The target is a nucleotidyltransferase from Eubacteriales, possibly just one domain of it: MIYTVDEIRAIMSPIAAIHGVKRVSLFGSYARGEATEDSDVDLLIDRGAIRTAFQMGDLYEELSDALAKELDLVTTKGVGRQFRENIMRDEVLLWDSMDGSDRPTSPSAV

The starting design is a 63-residue minibinder: PYFSWREAVKELKRLKKELKAAKSGKAKKKVKKALRKLGRRIAEKDDKRFPSFDEEIEAVAAQ

Backbone model:
């Protein structure tokens, strides 16, 4: 199974909302349009309201189960500056809690 | 160059199961020690703002 970006967004967005995640971006092969059947889904998150390590585990398991894929789940606090700069080129915003209001979605808005 | 939660989650899940299954205080203490060690590794690599983890461990142990 190879997802589109829109399919990943549709699956993960309600889960991110329930867990109180602040922001989710896609990186890696899916973000570059290079995913294969064996590709992991690589997610960069700003964890927002998640306060405990077990809550992070619950988030990971729920996303992995919903996508039926292995994940790389990485937080904005768990990356070095070099890595963050490297993925900025390819990063695709999937979900932003500030955009979950009534505003129309736009890539440039987030 | 980055910390992925993939392996940490597997270990957290395993240790949480072990803690719930532990029958004695000695067994629980052993698993709690492993969980606290994992929590320190996470804090070194990700976010020190998981200050409730010790309380969370105790809550699981009380289940």
């Amino acid at each position: 199974m190879i997802y589109t970006v829109d399919e990943i967004r549709a699956i993960m967005s309600p889960i991110a909302a329930i867990h109180g995640v602040k922001r989710v971006s896609l990186f890696g092969s899916y973000a570059r349009g290079e995913a294969t059947e064996d590709s992991d889904v690589d997610l960069l998150i700003d964890r927002g309201a998640i306060r405990t390590a077990f809550q992070m585990g619950d988030l990971y398991e729920e996303l992995s189960d919903a996508l039926a894929k292995e994940l790389d789940l990485v937080t904005t606090k768990g990356v070095g500056r070099q890595f963050r700069e490297n993925i900025m080129r390819d990063e695709v915003l999937l979900w932003d809690s500030m955009d979950g209001s009534d505003r129309p979605t736009s890539p440039s808005a987030v | 160059p980055y910390f992925s939660w993939r392996e940490a989650v597997k270990e957290l899940k395993r240790l949480k199961k072990e803690l719930k299954a532990a029958k004695s205080g000695k067994a629980k203490k052993k698993v709690k020690k492993a969980l606290r060690k994992l929590g320190r590794r996470i804090a070194e690599k990700d976010d020190k703002r998981f200050p409730s983890f010790d309380e969370e461990i105790e809550a699981v142990a009380a289940q």

The site on the target includes a helical stretch bearing Ala53, Phe54, Met56 and Tyr60, a strand from Leu71 to Thr75, and nearby loop residues such as Asp40, Arg47 and Thr52. All structures and binding effects here are computed, and none has been tested by experiment. Each trial mutates the reference, the best binder so far, and is compared with it.

## Trial 1: Phe3Leu/Glu56Met

Problem: The binder's Phe3 makes a backbone hydrogen bond with target Gly78, and its Glu56 hydrogen-bonds to target Thr52 and the Phe54 backbone. What does Phe3Leu/Glu56Met do?

Solution: Computed binding goes down. Leu3 only grazes the target, and the new methionine packs on target Thr52, Ala53 and Phe54 without hydrogen bonding. Either loss could be responsible.

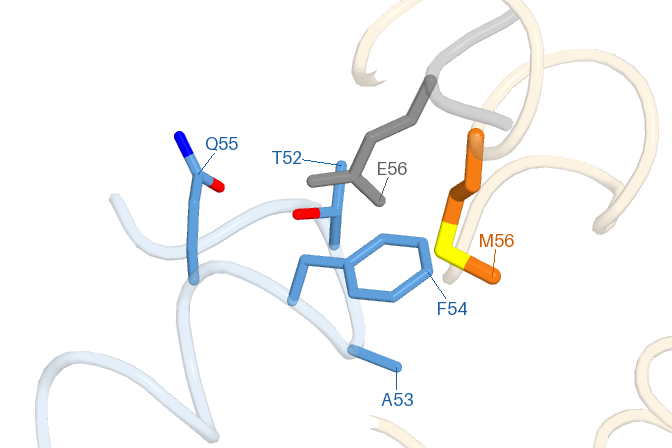
Glu56Met beside target Thr52, Ala53 and Phe54, with the old side chain gray, the new one orange and target residues blue. These views use one predicted model apiece and draw its polar contacts as dashes; some don't hold up in repeat predictions, and the text doesn't count them.

## Trial 2: Pro51Glu

Problem: Pro51, in a binder loop, has no lasting contact with the target. Does Pro51Glu matter?

Solution: Predicted binding is improved, and this becomes the reference. The contacts do not show why: Glu51 finds no steady partner, and binder Glu56 loses its bond to target Thr52. Removing proline may free the loop to settle differently.

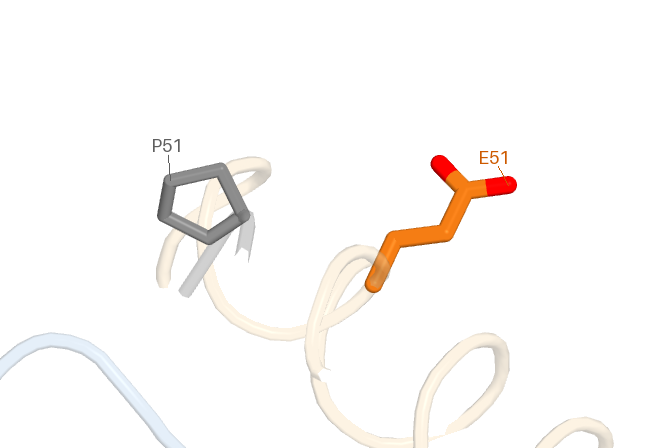
Pro51Glu, with the old binder laid onto the new pose and no target residue near enough to draw.

## Trial 3: Ser4Asp/Arg49Leu

Problem: The binder's loop residue Ser4 hydrogen-bonds to target Asp72, while its Arg49 lies near the like-charged target Arg47. How does Ser4Asp/Arg49Leu fare?

Solution: The pair is expected to hurt. Leu49 packs on target Arg47, and Asp4 bonds to the target's Leu73 backbone but puts a negative charge beside Asp72. Repulsion is a plausible cause, though neither mutation is isolated.

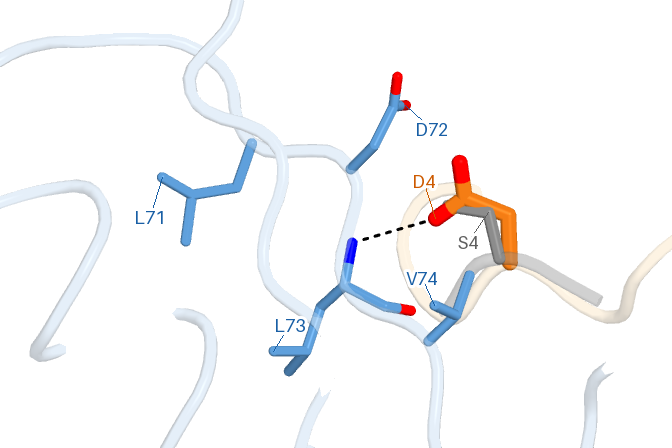
Ser4Asp beside target Asp72 and Leu73.

## Trial 4: Tyr2Pro/Val9Ala

Problem: Binder Tyr2 hydrogen-bonds to target Asp72 and rests on Val74, Val79 and Phe83. In the binder's first helix, Val9 touches target Gly57, Tyr60 and Glu61. What follows from Tyr2Pro/Val9Ala?

Solution: Computed binding goes up, and both mutations join the reference. Pro2 keeps target Val79 and Phe83, and Ala9 keeps Tyr60. Binder Phe3 loses its backbone bond, but Lys16 gains a salt bridge to target Asp58, while binder Asp46 and Glu51 bond to the backbones of target Gly78 and Arg51. Smaller side chains may let the binder reseat, though neither can be credited alone.

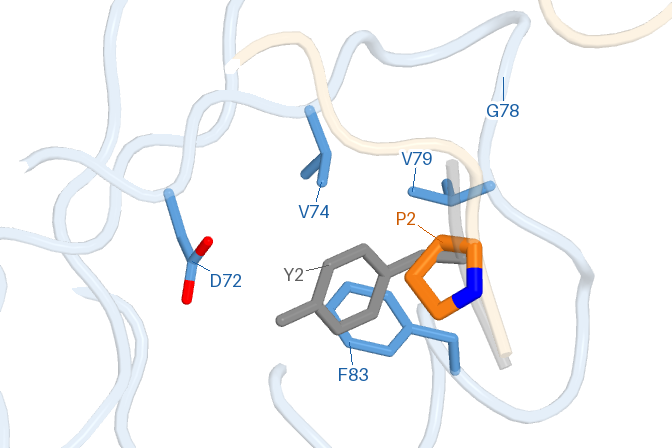
Tyr2Pro among target Asp72, Val74, Val79 and Phe83.

## Trial 5: Ser4Asn

Problem: Binder Ser4 still hydrogen-bonds to target Asp72. What happens with the larger, uncharged side chain of Ser4Asn?

Solution: Predicted binding is essentially unchanged, so serine stays. Asn4 keeps the bond and adds one to the target's Leu73 backbone. Either neutral donor seems to suit this acidic neighbor.

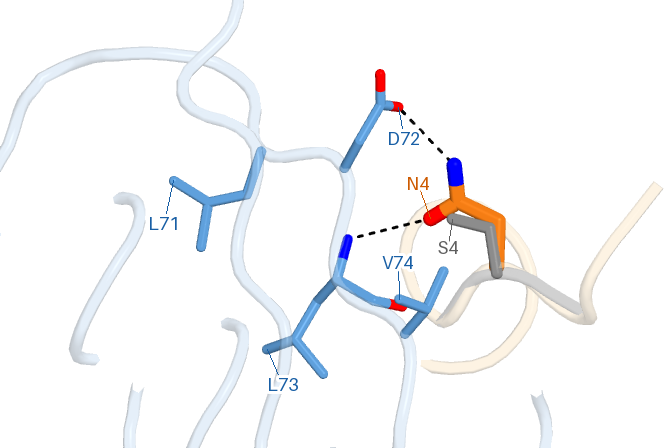
Ser4Asn beside target Asp72 and Leu73.

## Trial 6: Arg49Tyr

Problem: The binder's Arg49 now just brushes target Arg47. What is the effect of Arg49Tyr?

Solution: Predicted binding is reduced. Tyr49 makes equally faint contact, so the interface offers no explanation. The result does suggest that Arg49Leu could have contributed in trial 3.

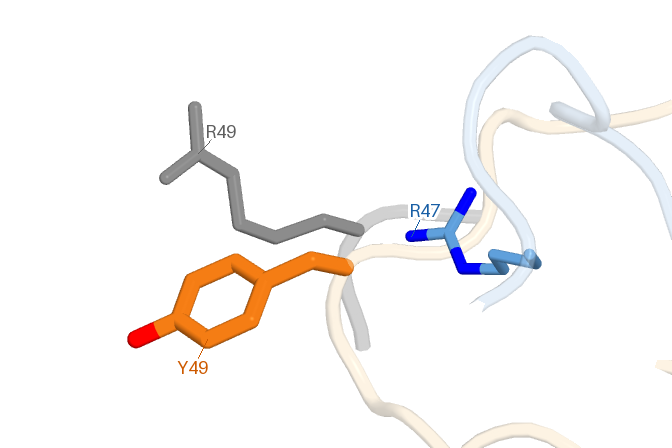
Arg49Tyr near target Arg47.

## Trial 7: Arg6Ile

Problem: From the binder's first helix, Arg6 forms salt bridges with target Asp40 and Asp72, bonds to the Leu71 backbone and packs on Tyr60. What does Arg6Ile do?

Solution: It is expected to hurt. Ile6 retains only the packing on target Tyr60. The likely reason is that a hydrocarbon side chain can neither pair with acids nor donate a hydrogen bond.

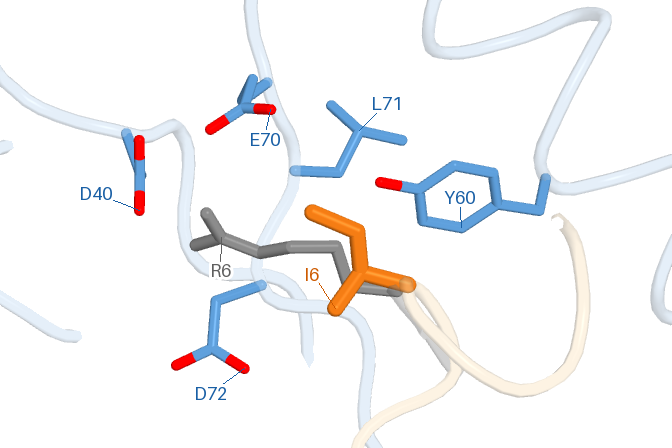
Arg6Ile among target Asp40, Tyr60, Leu71 and Asp72.

## Trial 8: Arg6Asn/Glu56Trp

Problem: Binder Arg6 pairs with the target's acids, and Glu56, in the binder's third helix, bonds to target Thr52 and lies against Phe54. How does Arg6Asn/Glu56Trp compare?

Solution: Computed binding goes down sharply, and the binder cannot be placed reliably enough to read its contacts. Asparagine lacks arginine's reach and charge, and tryptophan may be too bulky, but their effects cannot be separated.

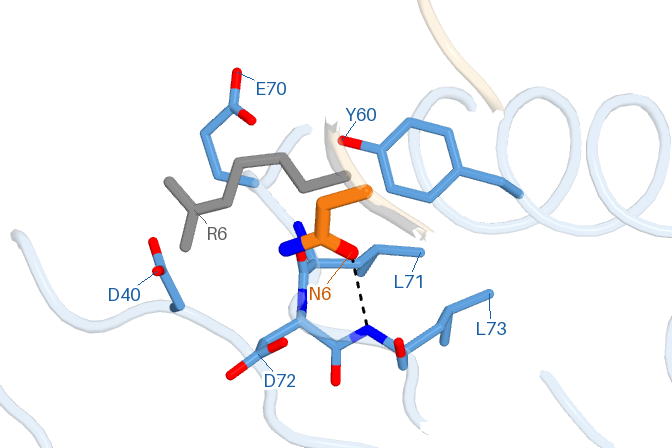
Arg6Asn with target Asp40, Tyr60, Glu70 and Asp72.

## Trial 9: Trp5Val/Leu12Phe

Problem: In the binder's first helix, Trp5 packs on target Ala53, Met56 and Leu73, also making a backbone bond with Leu73. Binder Leu12 touches target Ala53 and Phe54. What comes of Trp5Val/Leu12Phe?

Solution: Predicted binding is greatly reduced, and the modeled pose is uncertain. Valine might leave a hollow where the large ring sat, phenylalanine might crowd its neighbors, or both.

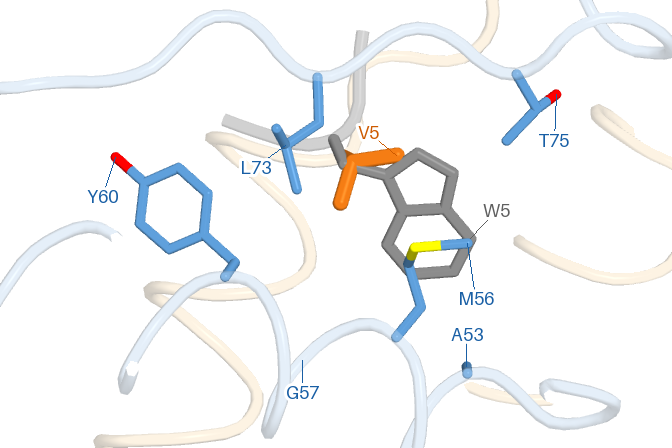
Trp5Val with target Ala53, Met56 and Leu73.

## Trial 10: Lys45Tyr

Problem: Lys45, in the binder's second helix, scarcely reaches target Gly78. Does Lys45Tyr make a difference?

Solution: Computed binding goes down. Tyr45 remains at the fringe, but neighboring Asp46 loses its bond to the target's Gly78 backbone. The cost may be indirect, and its cause is unclear.

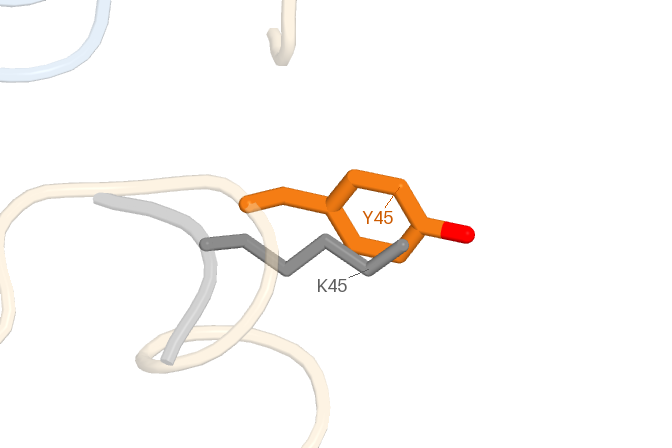
Lys45Tyr, with no target residue near enough to draw.

## Trial 11: Phe53Met

Problem: The binder's loop residue Phe53 lies against target Thr52, Ala53 and Phe54. What does Phe53Met bring?

Solution: It is expected to help, and it enters the reference. Met53 keeps target Ala53 and Phe54, and binder Ile42 and Phe50 now reach Ala53 too. A slimmer, flexible side chain may let these hydrophobic neighbors close in. Binder Asp46 again loses its bond to target Gly78, so that bond appears dispensable.

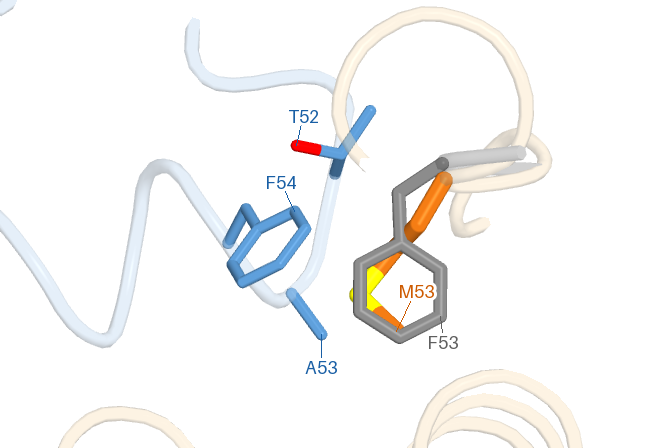
Phe53Met against target Thr52, Ala53 and Phe54.

## Trial 12: Glu51Asp

Problem: Binder Glu51 touches target Arg51, and their backbones share a hydrogen bond. What does shortening it with Glu51Asp do?

Solution: Computed binding stays about level, and glutamate is retained. Asp51 makes the same contacts, as might be expected when the bond uses backbone atoms.

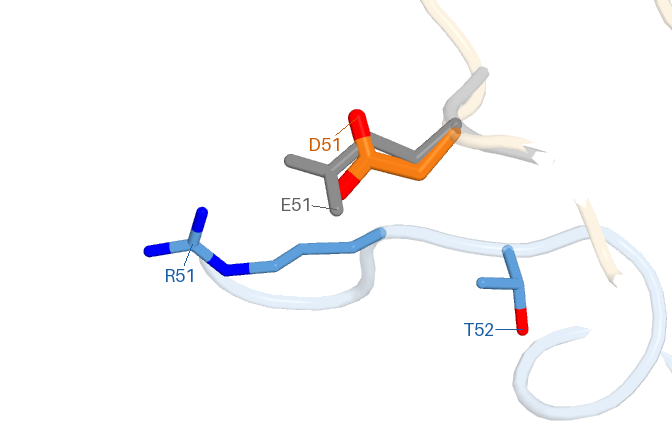
Glu51Asp beside target Arg51 and Thr52.

## Trial 13: Asp47Glu/Phe50Lys

Problem: In the same binder loop, Asp47 forms a salt bridge with target Arg47 and touches Lys77. Binder Phe50 nestles among target Arg47, Arg51, Thr52, Ala53 and Met56. How does Asp47Glu/Phe50Lys fare?

Solution: Predicted binding is much reduced. Glu47 loses the salt bridge, which passes to binder Asp46, and Lys50 has no stable contact. Binder Glu51 also loses its backbone bond. Replacing a well-packed ring with a positive charge near arginines is a likely cause, though it is not tested alone.

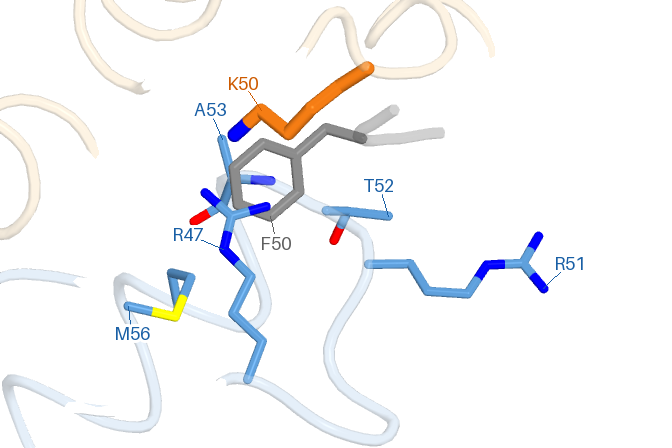
Phe50Lys among target Arg47, Arg51, Ala53 and Met56.

## Trial 14: Phe3Ile/Ile57Val

Problem: Binder Phe3 only skims target Leu73, Val74 and Gly78, while Ile57, in the binder's third helix, packs on target Phe54. What follows from Phe3Ile/Ile57Val?

Solution: Computed binding goes down steeply. Val57 still meets target Phe54, but Ile3 makes no lasting contact, binder Pro2 leaves target Val79 and Phe83, and binder Ser4 loses target Asp72. Phe3 may help position this end of the binder, although Ile57Val could share the blame.

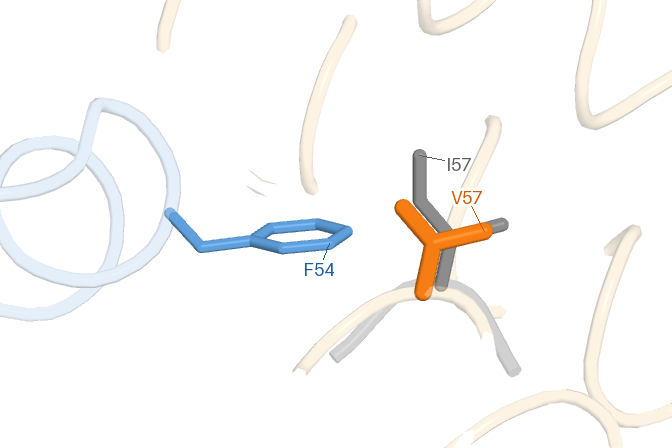
Ile57Val beside target Phe54.

## Trial 15: Glu56Ala

Problem: Binder Glu56 hydrogen-bonds to target Thr52 and packs on both Thr52 and Phe54. What does trimming it with Glu56Ala do?

Solution: It is expected to hurt badly. Ala56 touches only target Phe54. Glutamate's reach and polar tip probably both suit this spot, since the design in trial 2 fared well even without the hydrogen bond.

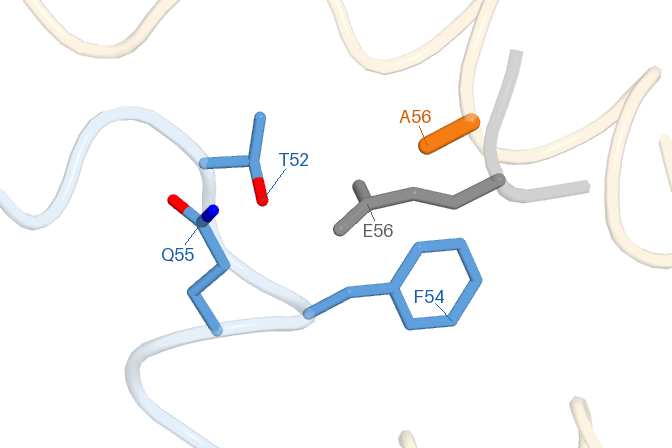
Glu56Ala near target Thr52, Phe54 and Gln55.

## Trial 16: Ala9Tyr/Glu56Tyr

Problem: Binder Ala9 rests on target Tyr60, and binder Glu56 bonds to target Thr52. What happens when Ala9Tyr/Glu56Tyr puts rings at both positions?

Solution: Predicted binding falls a long way. Tyr9 adds target Gly57 and Tyr56 adds target Gln55, but the bond to Thr52 disappears and binder Ile57 comes off target Phe54. Either ring might disturb the fit.

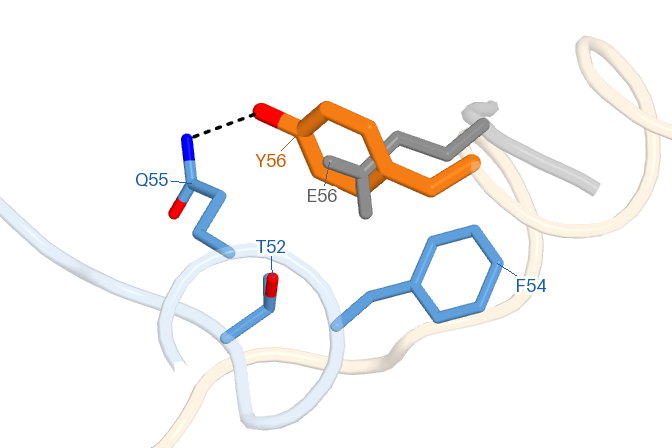
Glu56Tyr beside target Thr52, Phe54 and Gln55.

## Trial 17: Ala9Tyr

Problem: Binder Ala9 touches only target Tyr60. How does Ala9Tyr fare by itself?

Solution: Computed binding again goes down sharply, so this mutation could account for trial 16. Tyr9 touches target Met56, Gly57 and Tyr60. Despite the wider contact, a ring may hold the two helices in a less favorable arrangement.

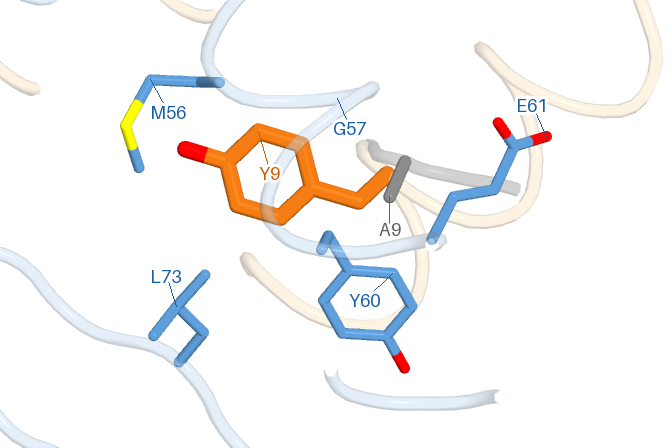
Ala9Tyr against target Met56, Gly57 and Tyr60.

## Trial 18: Ala9Trp

Problem: At the same binder position, facing target Tyr60, what does the still larger Ala9Trp do?

Solution: Predicted binding is reduced, though less than with tyrosine. Trp9 packs on target Met56, Gly57, Tyr60 and Leu73 and bonds to the Leu73 backbone. Binder Trp5 gains target Val74 and Gly78, while binder Pro2 and Ser4 lose their partners. The ring seems to force a rearrangement that the new contacts only partly repay.

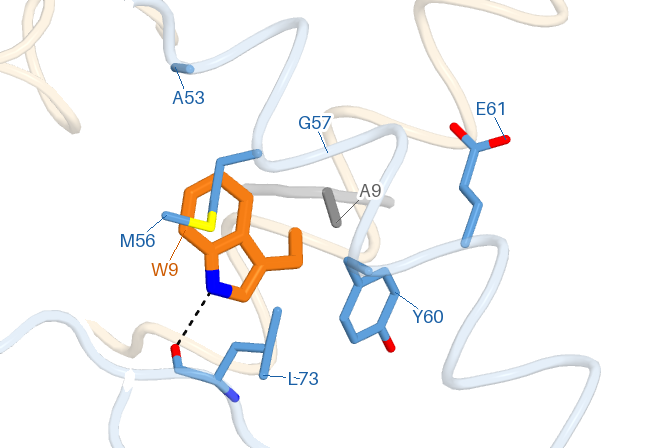
Ala9Trp among target Met56, Gly57, Tyr60 and Leu73.

## Trial 19: Ala9Phe/Phe50Tyr

Problem: Binder Ala9 sits on target Tyr60, and binder Phe50 lies among target Arg47, Arg51, Thr52, Ala53 and Met56. What comes of Ala9Phe/Phe50Tyr?

Solution: The pair is expected to hurt greatly. Tyr50 keeps the same neighbors, and Phe9 touches target Gly57, Tyr60 and Glu61. Binder Ser4 loses target Asp72, and binder Leu12 loses target Ala53. This fits the trouble with rings at position 9, but the hydroxyl of Tyr50 may also contribute.

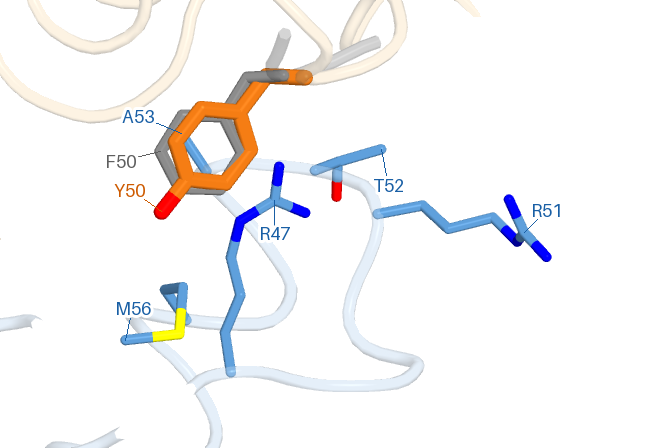
Phe50Tyr among target Arg47, Arg51, Ala53 and Met56.

## The resulting design

The best design comes from trial 11 and carries Tyr2Pro/Val9Ala/Pro51Glu/Phe53Met. Its predicted binding is far better than that of the start, and its interface is modeled with confidence.

Its sequence is: PPFSWREAAKELKRLKKELKAAKSGKAKKKVKKALRKLGRRIAEKDDKRFESMDEEIEAVAAQ

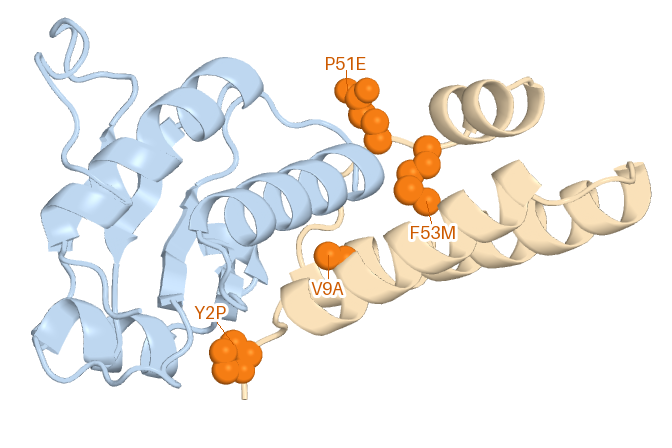
The whole final complex, with the target pale blue, the binder pale orange and side chains that differ from the start as orange spheres.

## What this target wants

The predictions favor hydrophobic cover over the target's Ala53, Phe54 and Met56. Binder Trp5 and Phe50 supply large rings, with Leu12, Leu35, Ile42, Met53 and Ile57 packing around the same patch. Methionine does better than phenylalanine at binder position 53. The case for Trp5 and Phe50 rests on contacts and paired mutations.

Around that patch, the predictions favor matched polar groups. Binder Arg6 supplies a long positive side chain, which in the final model pairs with target Asp40 and Glu70. Binder position 4 accepts a neutral donor, serine or asparagine, for target Asp72, and position 56 prefers glutamate beside target Thr52. At position 51, glutamate beats proline and aspartate does about as well. Binder Lys13, Lys16 and Asp47 add salt bridges to target Glu61, Asp58 and Arg47, though none is tested alone.

The predictions argue against aromatic rings at binder position 9, where alanine fits against target Tyr60, and against removing the charge of Arg6 or Glu56. They also favor leaving binder Phe3, Lys45 and Arg49 in place despite their faint contacts, although Phe3 is changed only in pairs. On this surface, touching more of the target does not by itself improve predicted binding.